The starting design is an 83-residue minibinder that lays two helices against a phage tail assembly protein from Micrococcales.

Target sequence (possibly one domain of the protein): MATRRTSEKPKYQVVDGKLHAQTPEGEIILPLRFKTKLIRAARDIKNGQGDELDQFFYIIDALGDFDTLAVIDELDFVEETTPLVMEFFKAFGEQQRATTGESRASSN

Starting binder: SEEFFEDLKLIFEVMYNILKAFAKIWMEAVEKIIKDPEASEKEKEQARRKVDRFIENVEDFGEDIEEILEELEEALEEEAKKQ

The predicted pose of the binder on its target:
């Protein structure tokens, strides 16, 4: 075995406002920007019907491209998908916190 | 803006609810492992510890969201005072 899965890239890395995640099934890239598509998805979830898994797929569909969705579909839910989603939500929250901190510093 | 804050709050709420649902699915999966007569005590303990750690991480995320939203709300209130 000549190559480590993550030898040249960290498992999770924020690059240019996107989370890059290396998985056994391929690379996943998820935007951390508060895009209009995400706002629409969230409002549709609020007004729609469906449980939290439906909401998860709705969010991923709004953010991911076809290749990203195909990789996620192949992941083990417990060992791979769940940690990925946690890292994504954490990175998203940290991105918004960083923006808030910059705004407050500028105002002061 | 107020619309931006409300939309961000909604996004965080959805994210938190998704993670709680994942934790519930994990707890159900761990219950099956605990009841599996072929699973070793080591495997059962590992499964329990994993789900407990994930639940703790979900709770920590919830606290982080609340802190972020408080900071944003204060910033909006400060902006409103200027007007």
């Amino acid at each position: 075995m000549a190559t480590r899965r993550t030898s040249e890239k960290p498992k999770y890395q924020v690059v240019d406002g996107k989370l890059h995640a290396q998985t056994p099934e391929g690379e996943i890239i998820l935007p951390l920007r508060f895009k209009t598509k995400l706002i629409r998805a969230a409002r549709d979830i609020k007004n729609g019907q469906g449980d939290e898994l439906d909401q998860f797929f709705y969010i991923i569909d709004a953010l991911g491209d076809f290749d990203t969705l195909a990789v996620i579909d192949e992941l083990d839910f417990v060992e791979e998908t769940t940690p990925l989603v946690m890292e994504f939500f954490k990175a998203f929250g940290e991105q918004q916190r960083a923006t808030t901190g910059e705004s407050r510093a500028s105002s002061n | 803006s107020e619309e931006f804050f409300e939309d961000l709050k909604l996004i965080f709420e959805v994210m938190y609810n998704i993670l709680k649902a994942f934790a519930k699915i994990w707890m159900e999966a761990v219950e099956k492992i605990i009841k599996d007569p072929e699973a070793s005590e080591k495997e059962k303990e590992q499964a329990r510890r994993k789900v407990d750690r994930f639940i703790e991480n979900v709770e920590d995320f919830g606290e982080d969201i609340e802190e972020i939203l408080e900071e944003l709300e204060e910033a909006l209130e400060e902006e409103a005072k200027k007007q």

Binder helix 1 makes most of the contacts. Its L8, I11, F12 and M15 sit around the target's F34 and F92, while I18, L19, F22 and W26 cover a surface that includes F56, T82, M86 and F89. Helix 2 adds packing through F54 and F61, plus salt bridges to the target's E79, R97 and R104. All structures and binding changes here are computed predictions, not measurements.

## Variant 1: I11V

When I11V is introduced into the starting design, our first baseline, predicted binding is weakened. In helix 1, I11 nestles among the target's F34, L38, A42 and F92. Valine keeps F34 and picks up I39 but loses the rest. Being a carbon shorter, it probably underfills this hydrophobic pocket.

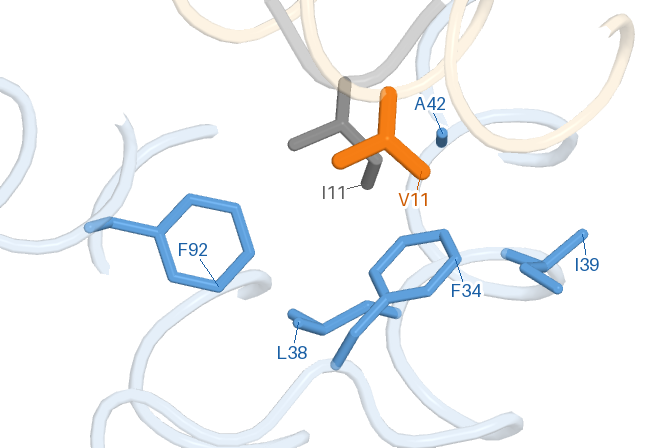
I11V beside target F34, L38, I39, A42 and F92, with the old side chain gray, the new one orange and the target's residues blue. Here and below, any dashes link polar atoms that lie close in one sampled model; the discussion ignores those that don't recur across predictions.

## Variant 2: E71K

The verdict on E71K is reduced binding in the model. E71, on helix 2, forms a salt bridge with the target's R97, whereas lysine only grazes T100. The likely cost is trading a charge pair for a positive group near an arginine, so E71 stays.

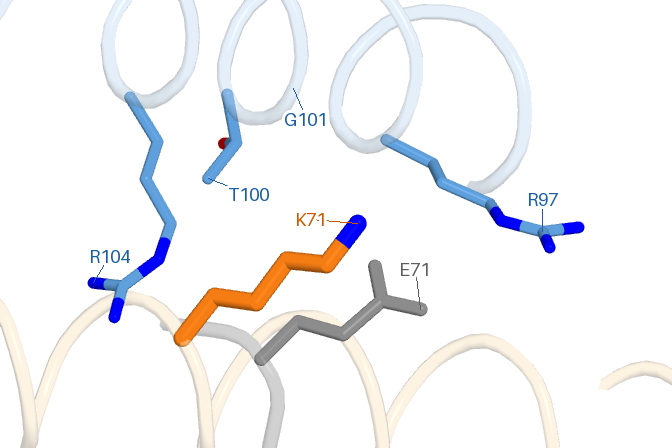
E71K with target R97, T100, G101 and R104.

## Variant 3: I11V+L19F+A21L

The I11V+L19F+A21L variant is predicted to be a worse binder than the baseline. V11 again falls short of the target's F92, F19 keeps leucine's partners M86 and F89, and L21 reaches L53 as well as E52. The hydrogen bond from binder W26 to target T82 also goes, as it does with I11V alone. That swap may explain the decline, and the other two can't be judged separately.

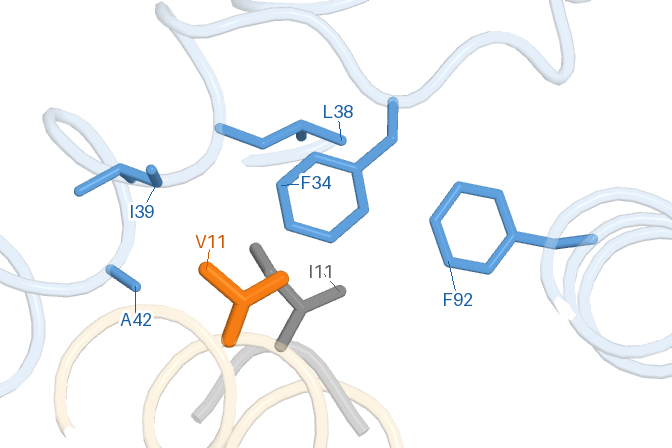
The I11V swap of this variant among target F34, L38, I39, A42 and F92.

## Variant 4: L8F+L19F+F61A

For L8F+L19F+F61A, the computed call is strongly unfavorable. In the baseline, L8 touches the target's F34, F92 and Q96, while L19 and F61 both meet its F89. The variant can't be placed reliably, so there are no new contacts to read. Crowding on helix 1 and a hole left by the F61 ring are both plausible.

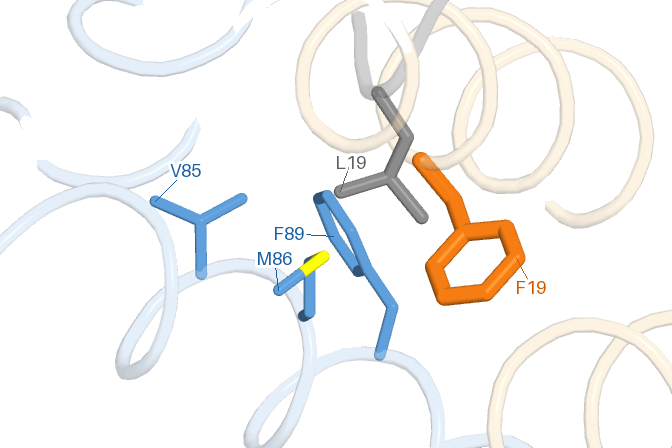
L19F with target V85, M86 and F89.

## Variant 5: F12Y+V14F+E67P

With F12Y+V14F+E67P in the baseline, predicted binding is greatly weakened. Y12 hydrogen-bonds to the target's Q96 and touches F34, but gives up the packing F12 has on F92 and G93. F14 adds target A42 and Q55 to I45, and P67 loses the salt bridge to R97. Proline also tends to disrupt helices, so several causes are possible.

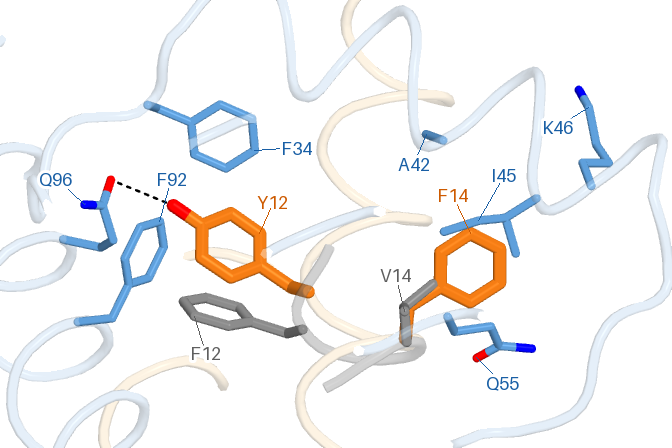
F12Y and V14F amid target F34, A42, I45, Q55, F92 and Q96.

## Variant 6: E67D

The verdict on E67D is essentially unchanged predicted binding. The shorter acid only brushes the target's R97, where glutamate makes a salt bridge. That suggests this bridge matters little, perhaps because binder E71 also pairs with R97. The baseline keeps E67.

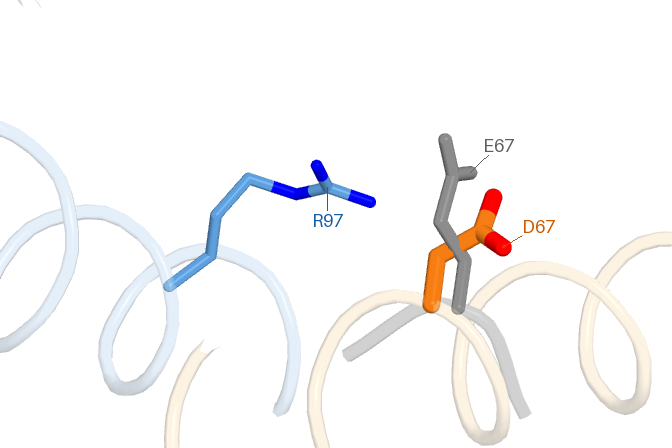
E67D next to target R97.

## Variant 7: F12Q+L19F+K50A

F12Q+L19F+K50A is modelled as a far worse binder than the baseline. It removes the ring lying against the target's F92, G93 and Q96, enlarges the side chain facing M86 and F89, and deletes the lysine paired with E79. No trustworthy bound arrangement emerges, so the contacts can't say which change matters most.

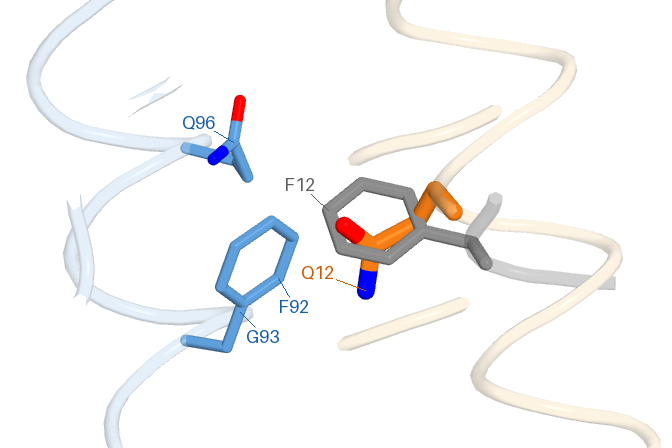
F12Q with target F92, G93 and Q96.

## Variant 8: L72K

The call on L72K is favorable for predicted binding. Toward the end of helix 2, L72 rests against the target's T100. Lysine keeps that contact and adds a hydrogen bond to the backbone of Q96, while binder V14 gains target I59. Lysine probably suits this polar edge because its carbon chain can pack while its amine donates a hydrogen bond. This variant becomes the baseline.

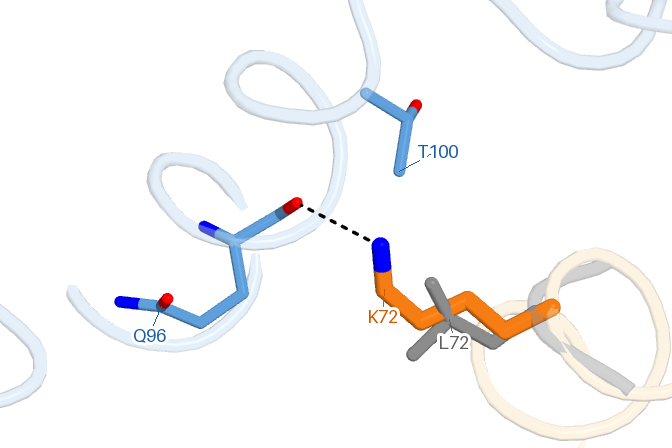
L72K beside target Q96 and T100.

## Variant 9: L10R+I11A+I18V

Introducing L10R+I11A+I18V sharply weakens predicted binding. L10 lies along the target's A42, R43 and K46, and arginine there brings a positive charge close to R43 and K46. A11 loses target L38 and F92, and binder F12 comes away from F92 and G93. V18 keeps Q55, F56 and F89. Repulsion and an underfilled pocket are the likelier culprits, though neither is isolated.

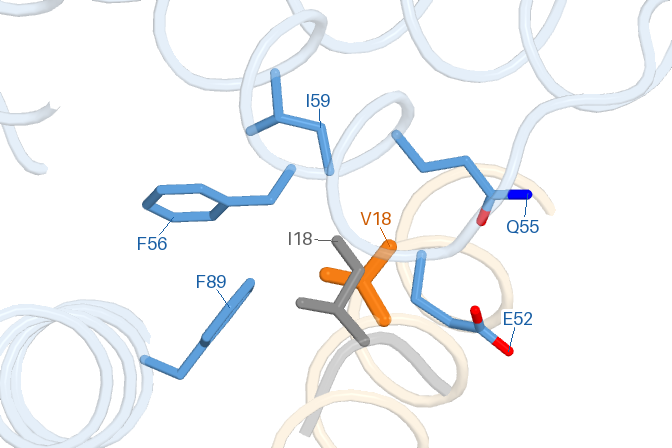
I18V with target E52, Q55, F56, I59 and F89.

## Variant 10: I11E

The verdict on I11E is much reduced binding in the model. Glutamate still touches the target's I39 and F92 but loses F34 and L38. Nearby, binder D7 loses its salt bridge to R43, and L8 leaves F34. A charged group is costly to bury among nonpolar side chains, which probably unsettles this end of helix 1.

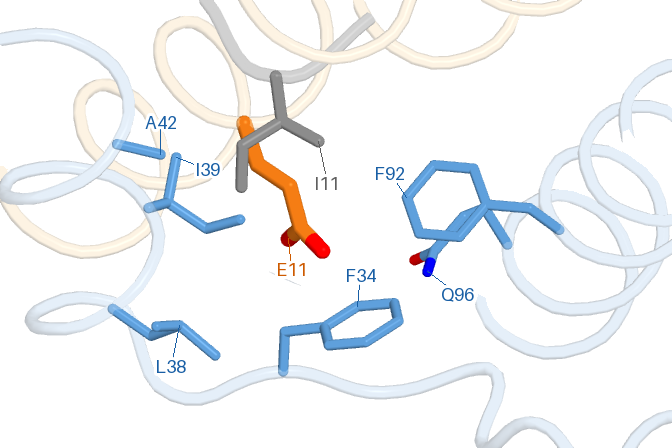
I11E among target F34, L38, I39, A42, F92 and Q96.

## Variant 11: D7E+L19K+K72N

The D7E+L19K+K72N variant is expected to bind far worse than the baseline. E7 preserves the contacts with target I39 and R43. K19 still lies against M86 and F89 and even hydrogen-bonds to the M86 backbone, but it puts a charge on a greasy surface. N72 loses lysine's hold on Q96 and T100. Either of those last two swaps could account for the drop.

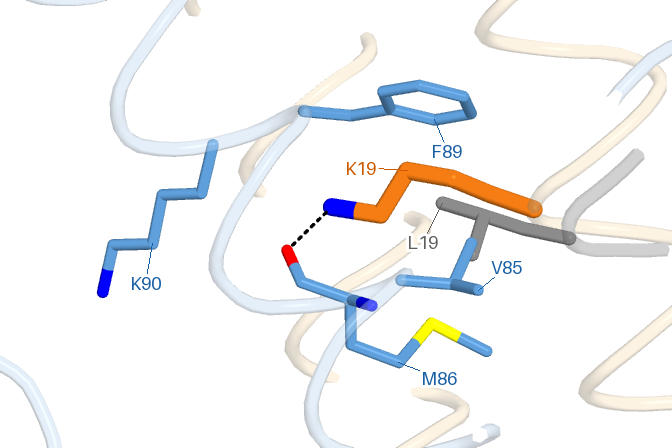
L19K with target V85, M86, F89 and K90.

## Variant 12: E3N+V58I+D64F

For E3N+V58I+D64F, the computed effect on binding is favorable. Binder position 3 has no lasting target contact either way. I58 touches the target's M86 more lightly than valine does, and binder N57 loses M86. On helix 2, D64 sits near the like-charged target E94, whereas F64 lies across K90, G93 and E94.

Replacing repulsion with packing is the most plausible explanation, especially as glycine leaves room for a ring, but D64F is not tested alone. All three swaps join the baseline.

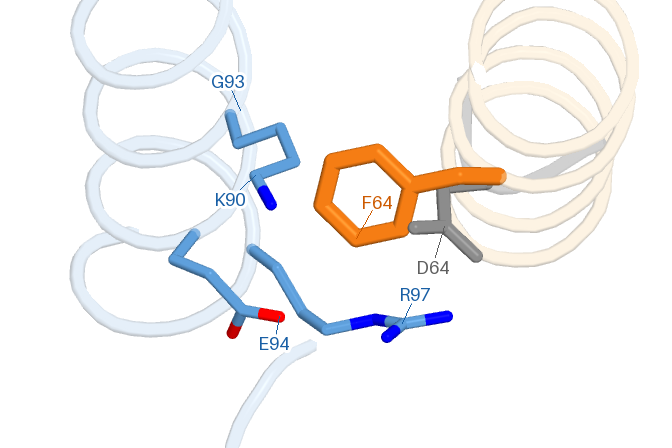
D64F beside target K90, G93, E94 and R97.

## Variant 13: V14I

When V14I goes into this baseline, predicted binding improves. In helix 1, V14 contacts the target's A42, I45 and I59. Isoleucine keeps A42 and I45 but not I59, and binder I11 regains A42. The extra carbon may give a snugger fit, though the contacts don't clearly explain the gain. V14I is carried forward.

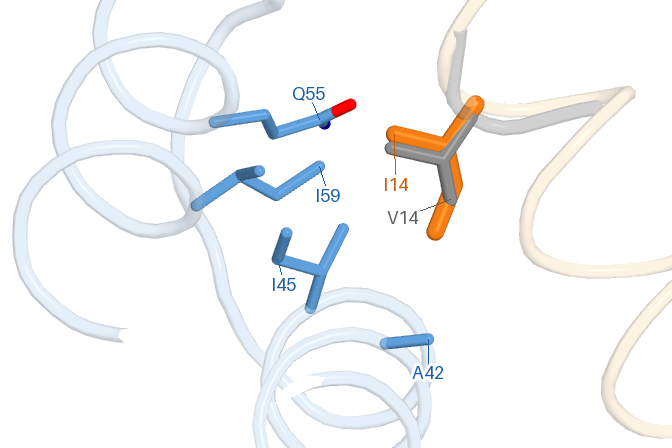
V14I with target A42, I45, Q55 and I59.

## Variant 14: F61L

The verdict on F61L is reduced predicted binding. From helix 2, F61 spans the target's F89 and K90, while leucine reaches only F89. Binder I18 also loses F89, and new contacts elsewhere, such as binder M15 with target F88, don't compensate. The broad ring seems to cover this patch better.

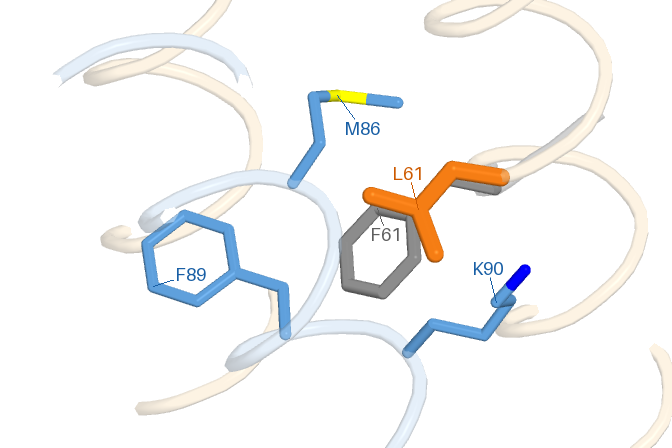
F61L against target M86, F89 and K90.

## Variant 15: F4L+I18M+F54L

F4L+I18M+F54L is predicted to be a worse binder than the baseline. L4 retains the target's F34, and M18 adds I59 to Q55, F56 and F89. L54 keeps T82 but no longer reaches M86. Smaller side chains at 4 and 54, or methionine's flexibility at 18, could each be responsible.

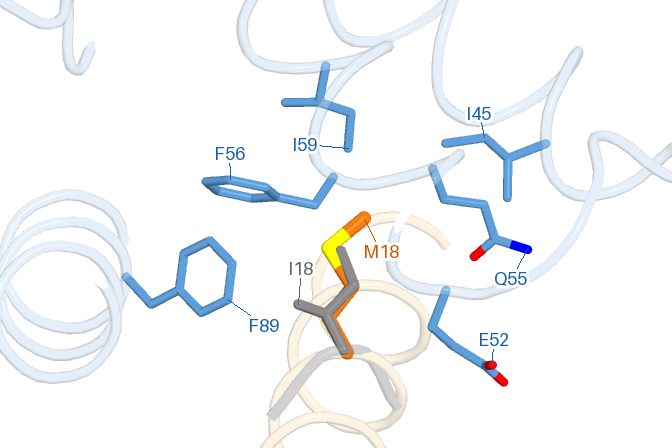
I18M among target I45, E52, Q55, F56, I59 and F89.

## Variant 16: L19W

The call on L19W is strongly unfavorable for predicted binding. L19 fits against the target's M86 and F89, but tryptophan keeps only M86. Binder W26 loses its hydrogen bond to T82, and F61 loses K90. The indole is probably too bulky and displaces its neighbors, which would also fit the poor showing of every variant containing L19F.

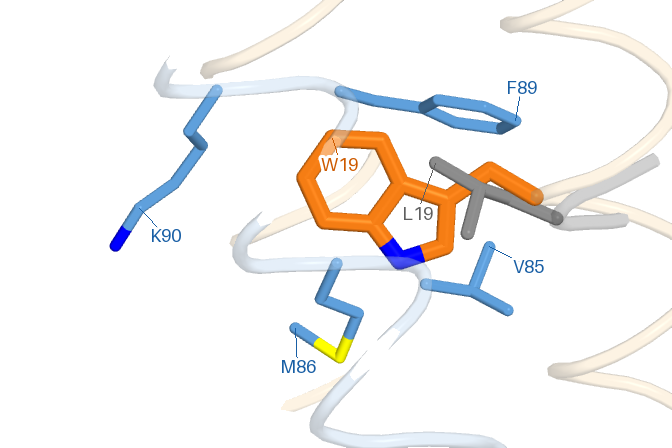
L19W with target V85, M86, F89 and K90.

## The resulting design

The best design is variant 13, which carries E3N+V14I+V58I+D64F+L72K. It is predicted to bind far better than the start, with a confidently modelled interface.

Final binder: SENFFEDLKLIFEIMYNILKAFAKIWMEAVEKIIKDPEASEKEKEQARRKVDRFIENIEDFGEFIEEILEEKEEALEEEAKKQ

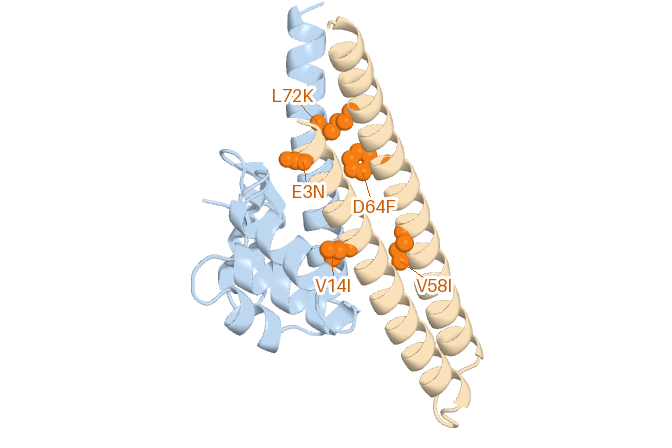
The whole final complex, with the target pale blue, the binder pale orange and the side chains that differ from the start as orange spheres.

## What this target wants

The predictions favor a closely fitted hydrophobic face on binder helix 1. Size matters in both directions: isoleucine beats valine at 11 and 14, while leucine far outdoes tryptophan at 19. L8, F12 and I18 belong to the same face, though they are changed only in combinations. M15, F22 and W26 also sit in the modelled interface but are never varied.

On helix 2, the predictions favor phenylalanine at 61 over the target's F89 and K90, glutamate at 71 to pair with R97, and lysine at 72 to hydrogen-bond near Q96 and T100. Phenylalanine at 64 looks useful, with the caveat that it arrives with two other swaps. Position 67 accepts either acid.

The clearest things to avoid are a smaller or acidic side chain at 11, a bulky ring at 19, a smaller residue at 61 and a charge reversal at 71. Combined swaps also cast suspicion on a positive charge at 10 or 19 and on proline within helix 2.